The starting design is a nanobody that meets its target, a bacterial DUF2442 domain-containing protein, with all three CDR loops and part of its framework.

Target sequence: MIELHPKCVLIPEATRYRKKAVRIIRFDEPDLIIEVQGEGLSYARIVFRDVIGFRVMDEREITEFWNEYSEPNGWLWEVLDGGWLSLEKNRKDFNLLNLPTREFFVVDEFCVNIWCLNEPEIIDLGADPSSTA

Starting nanobody: QVQLQESGGGLVQAGGSLRLSCAASGRTEGIFLYAWFRQTPGKEREFVAAITLKSGSTLYADSVKGRLTISRGNAKNTVSLQMNVLKPDDTAVYYCAAFVREGFQVYAYWGQGTQVTVSS

Modelled complex:
Amino acid sequence: MIELHPKCVLIPEATRYRKKAVRIIRFDEPDLIIEVQGEGLSYARIVFRDVIGFRVMDEREITEFWNEYSEPNGWLWEVLDGGWLSLEKNRKDFNLLNLPTREFFVVDEFCVNIWCLNEPEIIDLGADPSSTA
Amino acid sequence: QVQLQESGGGLVQAGGSLRLSCAASGRTEGIFLYAWFRQTPGKEREFVAAITLKSGSTLYADSVKGRLTISRGNAKNTVSLQMNVLKPDDTAVYYCAAFVREGFQVYAYWGQGTQVTVSS
């Protein structure tokens, strides 16, 4: 049995949005787009460019994160070690040999782990999530 | 399904420059990222640089920042590595890699490698 011990850091630009809900998770190949509703009608779009991989899993299936990285402590993290990427690097058929892939983690009822090379872009949508930014 | 051919390697004096090229052929439409890696005997393959095709974003290993530049070539399905201010520690076999998305699976394809030797 592999025991995971995630080490994460908060993405500071996202802290200005006190997330209430993830509204949209959309793979617009090759980009993953996550739209969130924050408190006070404050909406944001998070764009992960050129995504290498992602998973969407019920929060109850990834309990290794909840000692330190549950929602009261933040909702958009970079996973530096001990997460999904670390688990998959031990798999015999893993094809991403030494590529400096970064892992990001979005906390909601259905959590998202994302593999990409660069930090996500955070686009403010203001009070109207239907606006085109 | 993807074939990669590197070129441009050779022998160069320290402080000199080389330009490596890599041409992809075959089923190239799924390629979303090119990368360069290098390997010396007895060591693991080391990441050097990557470029994403859609956004054009680049990433470099700390050991090569400011000296090496990855770019897309003028010809379709080509990538280049401009190597400046070369050091003996840059001596290695350089491999081109292409990362291909097919559905939700990612596959890596590798060239045969090109030798770069930097003499002191």
């Amino acid at each position: 049995m592999i025991e995971l011990h995630p080490k994460c850091v908060l993405i500071p630009e996202a802290t200005r949005y006190r997330k209430k809900a993830v509204r949209i998770i959309r793979f617009d190949e090759p980009d993953l787009i996550i739209e969130v509703q924050g408190e006070g009608l404050s909406y944001a779009r998070i764009v992960f460019r050129d995504v290498i991989g992602f998973r969407v899993m019920d929060e109850r299936e990834i309990t290794e994160f909840w000692n330190e990285y549950s929602e009261p402590n933040g909702w958009l993290w970079e996973v530096l070690d001990g997460g999904w990427l670390s688990l998959e690097k031990n798999r015999k058929d893993f094809n991403l040999l030494n590529l400096p892939t970064r892992e990001f983690f979005v906390v909601d009822e259905f959590c998202v782990n994302i593999w990409c090379l660069n930090e996500p872009e955070i686009i403010d949508l203001g009070a109207d999530p239907s606006s085109t930014a | 399904q993807v074939q990669l051919q590197e070129s441009g390697g050779g022998l160069v004096q320290a402080g000199g420059s080389l330009r490596l090229s890599c041409a992809a052929s075959g089923r190239t439409e799924g390629i979303f990222l090119y990368a360069w890696f290098r390997q010396t005997p007895g060591k693991e393959r080391e990441f050097v640089a990557a470029i994403t095709l859609k956004s054009g974003s680049t990433l470099y290993a700390d050991s090569v920042k400011g000296r090496l530049t990855i770019s897309r070539g003028n010809a379709k399905n080509t990538v280049s590595l401009q190597m400046n201010v070369l050091k003996p520690d840059d001596t290695a076999v350089y491999y081109c890699a292409a990362f291909v998305r097919e559905g939700f699976q990612v596959y890596a394809y590798w060239g045969q490698g090109t030798q770069v030797t930097v003499s002191s």

Numbering runs sequentially along each chain, with no antibody scheme. The binder's CDR1 lies against target I52 and L117, while CDR2 hydrogen-bonds to target D50 and touches P30 and P100. CDR3 reaches target E29 and V51 and the loop from N95 to P100, which the binder's framework residues F37 and F47 also touch.

The structures here are computed, so every effect on binding is a prediction rather than a measurement. Mutations are always in the binder, and each variant is built on and compared with the running best, initially the starting design.

Problem: L33 in CDR1 rests against target L117, and F99 in CDR3 against target L96 and L99. What is the expected affinity change for L33→E + F99→I?

Solution: A large decrease. The variant cannot be placed reliably on the target, so there are no new contacts to read. A charge among leucines is a plausible cost, though this pair alone cannot assign the blame.

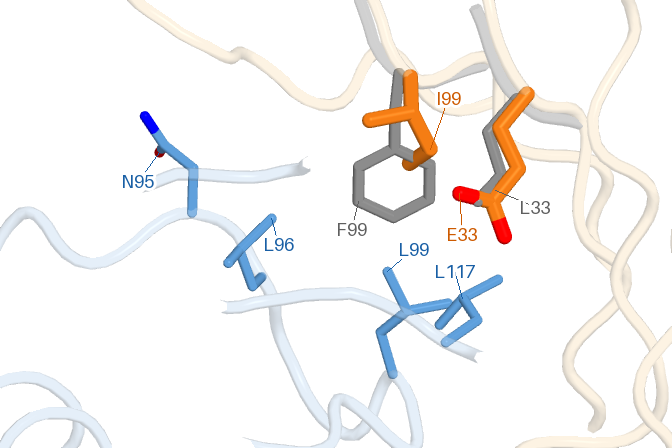
L33→E + F99→I laid onto the earlier pose near target L96, L99 and L117, with old side chains gray, new ones orange and target residues blue. Each close-up shows one of several predicted models, with close polar atoms joined by dashes; the discussion ignores those that don't recur across predictions.

Problem: G30 in CDR1 has no steady contact, and F99 touches target L96 and L99. If the binder carried G30→R + F99→I, would its predicted binding get stronger?

Solution: Yes, and this becomes the running best. R30 grazes target E29, I99 settles against target L97 and L99, and binder F32 gains target P30 and D50. Binder L33 trades target L117 for L99. Either mutation could be responsible, but isoleucine is tolerated here, which points to L33→E as the earlier problem.

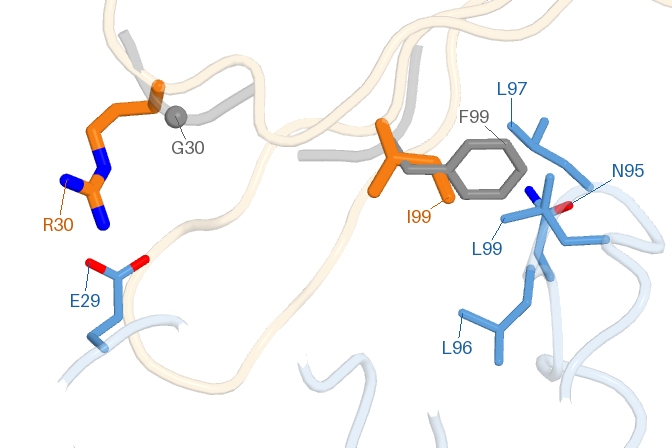
G30→R + F99→I with target E29, L96, L97 and L99.

Problem: R101 in CDR3 hydrogen-bonds to the backbone of target V51. Could you check whether R101→F gives the target a stronger predicted partner?

Solution: No, a weaker one. F101 only brushes target I52, and binder F104 loses target F27. The ring cannot donate a hydrogen bond, and new polar contacts from CDR2 apparently fail to compensate.

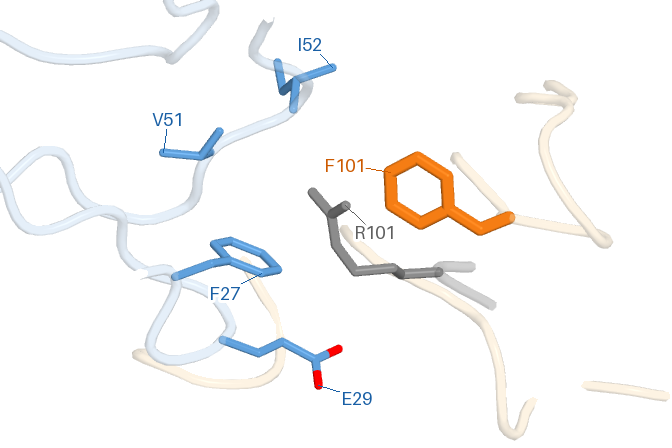
R101→F with target F27, E29, V51 and I52.

Problem: R101 bonds to target V51, and nearby F104 lies against target F27 and F54. Does modelled binding get worse or better with R101→P + F104→Y?

Solution: Much worse, most likely, and no dependable pose emerges. Proline removes the hydrogen-bonding side chain and constrains the loop, while tyrosine brings a hydroxyl to an aromatic patch. Either could hurt.

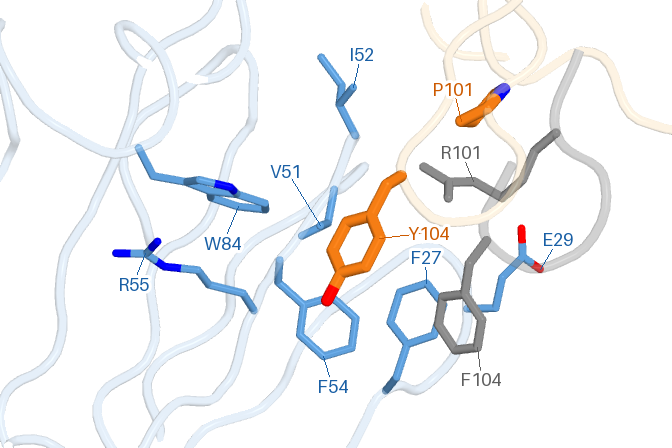
R101→P + F104→Y laid onto the earlier pose near target F27, E29, V51 and F54.

Problem: S55 in CDR2 hydrogen-bonds to target D50. What affinity change is expected for S55→N?

Solution: An increase, making this the running best. N55 keeps the bond to target D50, sits against that residue and also bonds to target D31. Binder S57 gains a bond to target D50 too. The longer amide probably helps by reaching both aspartates.

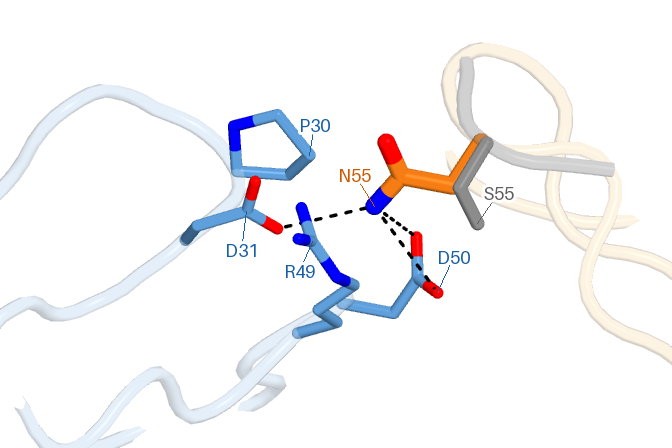
S55→N with target D31, R49 and D50.

Problem: In the new running best, R101 forms a salt bridge with target E29. Would R101→F strengthen predicted binding in this background?

Solution: No, it would weaken it. F101 lies against target I52, but the salt bridge is gone, as are several binder contacts with target L97 and L99. A hydrophobic contact seems a poor exchange for arginine's polar ones.

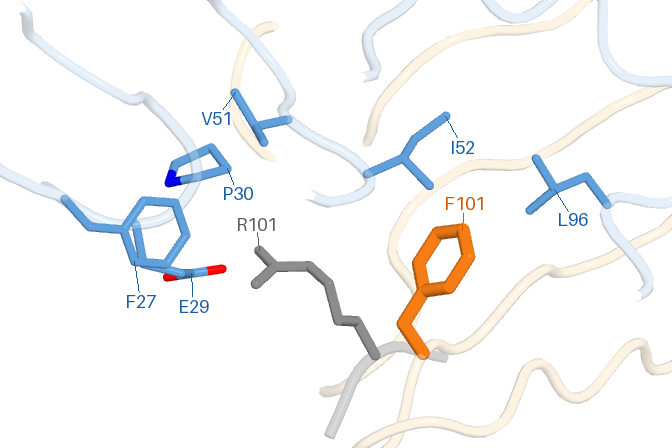
R101→F with target E29, V51 and I52.

Problem: S57 in CDR2 hydrogen-bonds to target D50. Does S57→N give the target a stronger partner in the model?

Solution: No, an equivalent one, so serine stays. N57 makes the same bond, and binder F37 loses target L99. Here the amide finds no additional partner, which may be why it brings no gain.

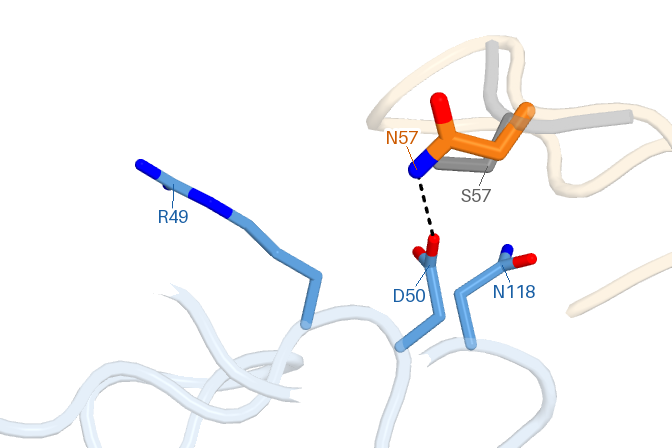
S57→N with target R49, D50 and N118.

Problem: A50 in CDR2 just reaches target L99, and N55 bonds to target D31 and D50. Is binding predicted to get worse or better with A50→V + N55→Y?

Solution: Better, most likely, and both mutations enter the running best. V50 nestles against target L99 and L117, plausibly filling space that alanine leaves empty. Y55 lies along target D31, R49 and D50, hydrogen-bonding to D31 and R49. Binder S57 loses its bond to target D50, and binder I99 loses target L99. This variant alone cannot divide the credit.

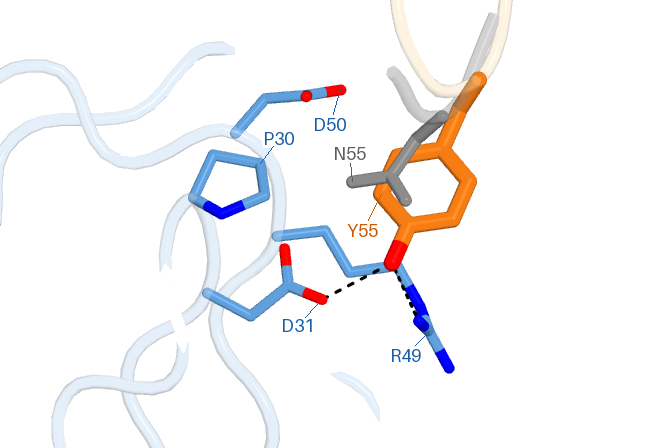
N55→Y with target D31, R49 and D50.

Problem: Q105 in CDR3 has no steady contact with the target. What is the expected affinity change for Q105→R?

Solution: None to speak of, and glutamine stays. R105 finds no partner either, so its charge presumably has little to act on.

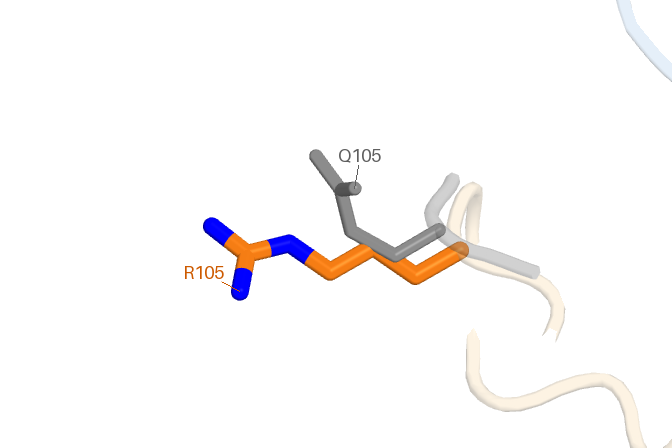
Q105→R, with no target residue close enough to draw.

Problem: Y55 bonds to target D31 and R49. If the binder carried Y55→N while keeping V50, would modelled binding get stronger?

Solution: No, it would stay about the same, and tyrosine is kept. N55 bonds to target D31 and D50, and binder S57 regains its bond to target D50. With the two residues roughly interchangeable, A50→V probably supplied most of the earlier gain.

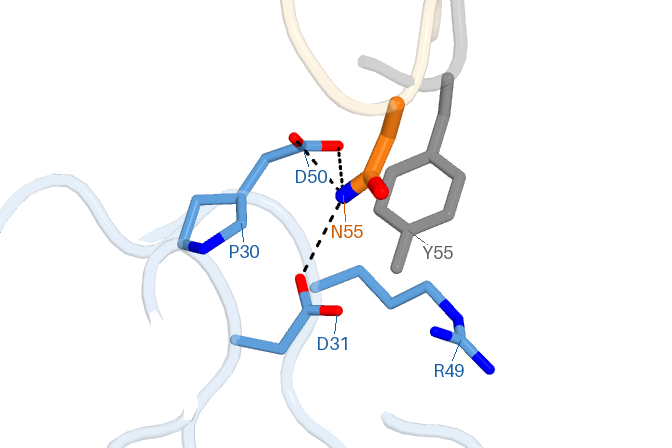
Y55→N with target D31, R49 and D50.

Problem: Y55 spans target D31, R49 and D50, while A98 in CDR3 has no steady contact. Does Y55→N + A98→M make a stronger predicted partner?

Solution: No, an equivalent one, and neither mutation is kept. N55 again bonds to both target aspartates, and M98 only skims target L97. As Y55→N alone is neutral, methionine seems to add little.

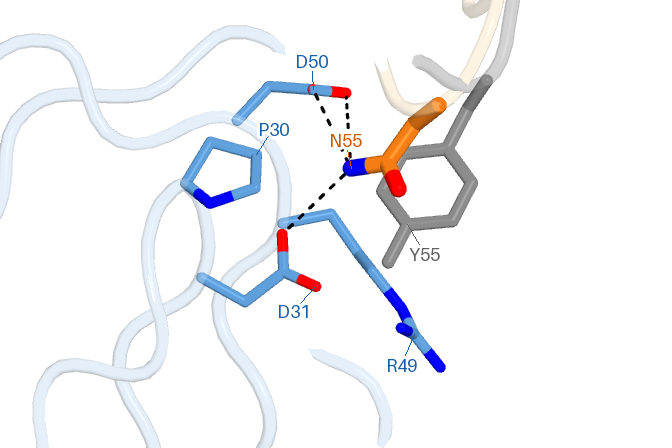
Y55→N with target P30, D31, R49 and D50.

Problem: R101 now lies against target F27 and E29, forms a salt bridge with E29 and bonds to the V51 backbone. Does computed binding get worse or better with R101→G?

Solution: Much worse, most likely. G101 holds no steady contact, and binder F32 loses target P30 and D50. This single mutation suggests that arginine both grips the target and supports CDR1, though glycine's flexibility may add to the cost.

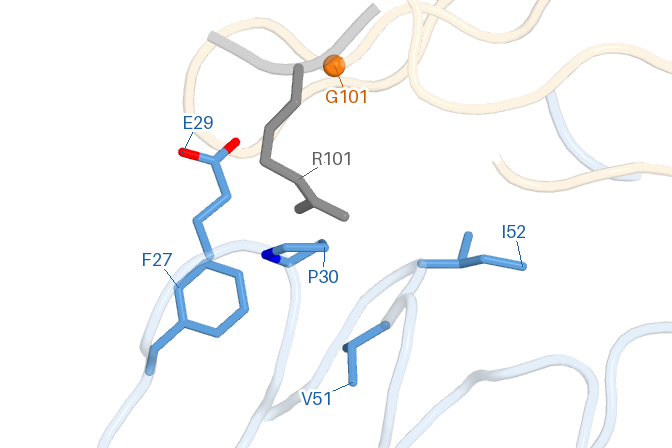
R101→G with target F27, E29, P30 and V51.

Problem: V106 in CDR3 lightly touches target I52 and L96. What affinity change is expected for V106→A?

Solution: None to speak of, so valine stays. A106 makes the same glancing contacts, suggesting that bulk here contributes little.

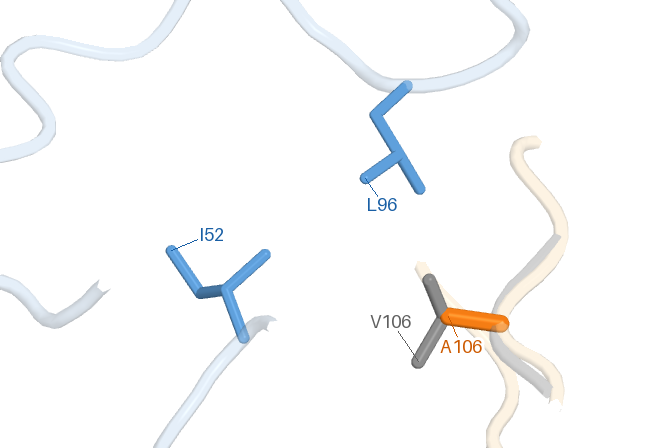
V106→A with target I52 and L96.

Problem: F32 in CDR1 sits against target P30, D50, V51 and I52, and Y55 bonds to target D31 and R49. Would F32→Y + Y55→F strengthen predicted binding?

Solution: No, it would weaken it greatly, leaving no trustworthy pose. One ring gains a hydroxyl in a close-fitting site, and the other loses a hydroxyl among charged residues. Either change could explain the drop.

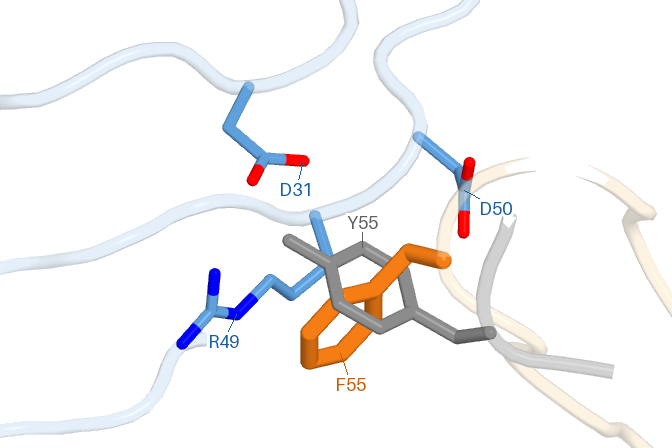
Y55→F with target D31, R49 and D50.

Problem: R30 now forms a salt bridge with target E29, and F32 contacts target P30 and D50 through I52. Does R30→A + F32→Y give a stronger partner in the model?

Solution: No, a far weaker one. A30 has no steady contact. Y32 hydrogen-bonds to the backbone of target D50 and V51 but loses its close fit against target P30, V51 and I52. The new bonds evidently cannot offset that loss, the missing salt bridge, or both.

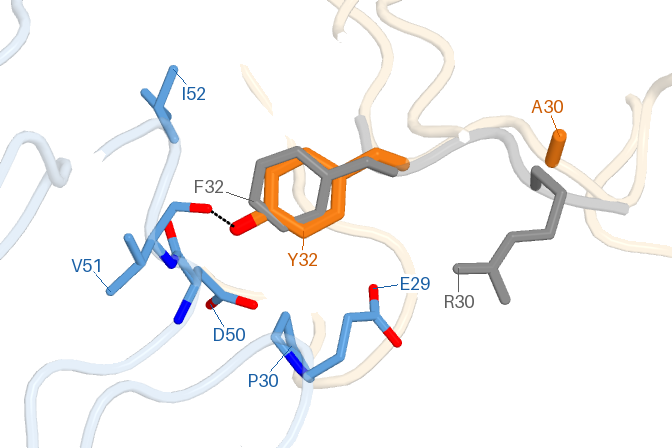
R30→A + F32→Y with target E29, P30, D50, V51 and I52.

Problem: Y55 bonds to target D31 and R49, while S57 now just brushes target D50 and N118. Is binding expected to get worse or better with Y55→F + S57→N?

Solution: Much worse, most likely. N57 bonds to target D50, but F55 gives up tyrosine's contacts and rests against target P30 instead. Since S57→N was neutral in an earlier background, the missing hydroxyl is the likelier cause.

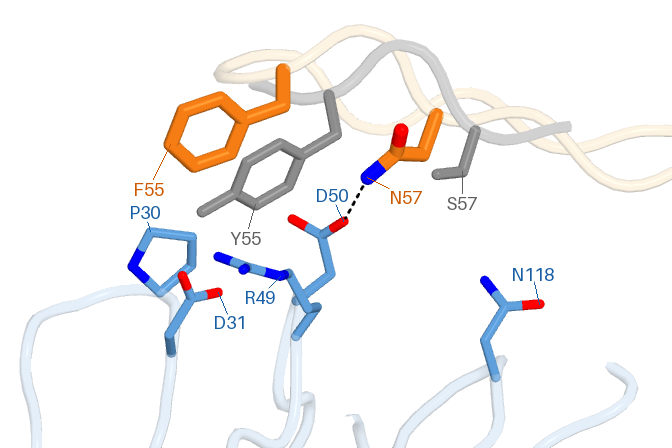
Y55→F + S57→N with target P30, D31, R49 and D50.

Problem: F32 lies against target P30, D50, V51 and I52, and I99 against target L97. What is the expected affinity change for F32→Y + I99→V?

Solution: A large decrease. V99 keeps target L97, while Y32 only grazes target I52. Every variant with F32→Y fares far worse, making it the main suspect, although it is never tested alone.

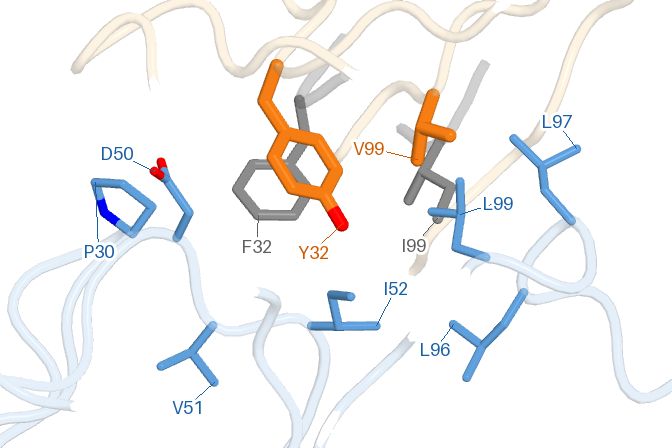
F32→Y + I99→V with target P30, D50, I52 and L97.

Problem: Y55 bonds to target D31 and R49, and R101 engages target F27, E29 and V51. If the binder carried Y55→H + R101→K, would predicted binding get stronger?

Solution: No, it would weaken. H55 keeps tyrosine's footprint and its bond to target D31, but not the bond to target R49. K101 bonds to the backbone of target V51 and I52 without bridging to E29, and binder F104 loses target F27. Positive charge alone may not replace arginine's broad, flat tip, though histidine could share the blame.

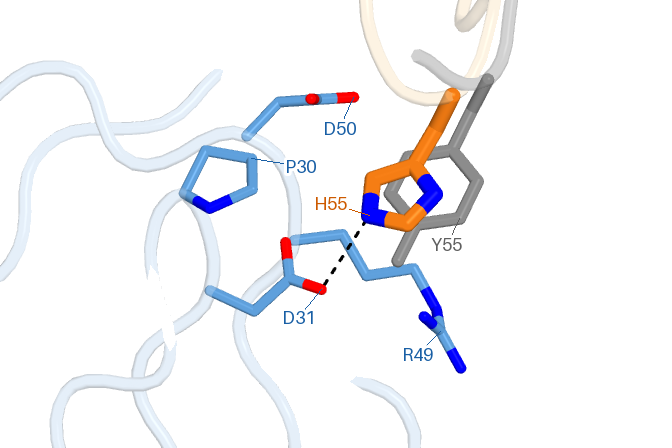
Y55→H with target D31, R49 and D50.

The best design overall carries G30→R + A50→V + S55→Y + F99→I. It is predicted to bind far better than the start, with a confidently modelled interface.

Final nanobody: QVQLQESGGGLVQAGGSLRLSCAASGRTERIFLYAWFRQTPGKEREFVAVITLKYGSTLYADSVKGRLTISRGNAKNTVSLQMNVLKPDDTAVYYCAAIVREGFQVYAYWGQGTQVTVSS

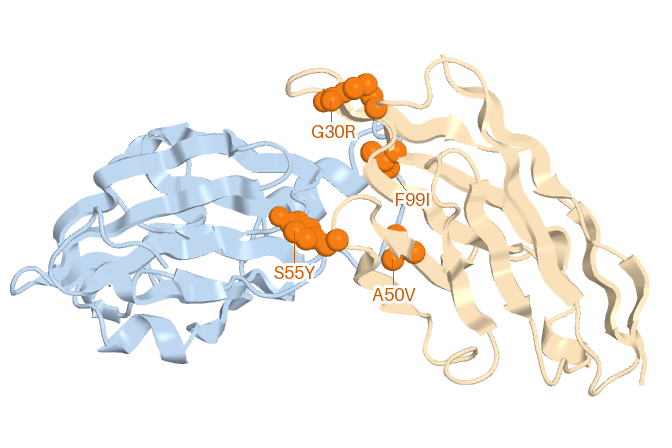
The whole final complex, with the target pale blue, the binder pale orange and side chains that differ from the start as orange spheres.

The predictions favor a binder that pairs polar side chains with the target's charged loops and hydrophobic ones with its leucines. Target E29 suits arginine: binder R101 is the best-supported anchor, and R30 adds a salt bridge whose separate value is untested. The patch at target D31, R49 and D50 favors a hydrogen-bonding residue with some reach at binder position 55, either asparagine or tyrosine, alongside binder T52.

Around target L97, L99, P100 and L117, the favored side chains are hydrophobic: binder L33, V50, L59 and I99, backed by framework F37, F47 and W110. Binder F32 covers target P30 and D50 through I52, and binder F104 meets target F27 and F54. The changes tried at binder positions 57, 98, 105 and 106 appear to matter little.

Above all, the predictions argue against replacing binder R101. On evidence from paired mutations, they also discourage glutamate at binder position 33, tyrosine at 32 and phenylalanine at 55.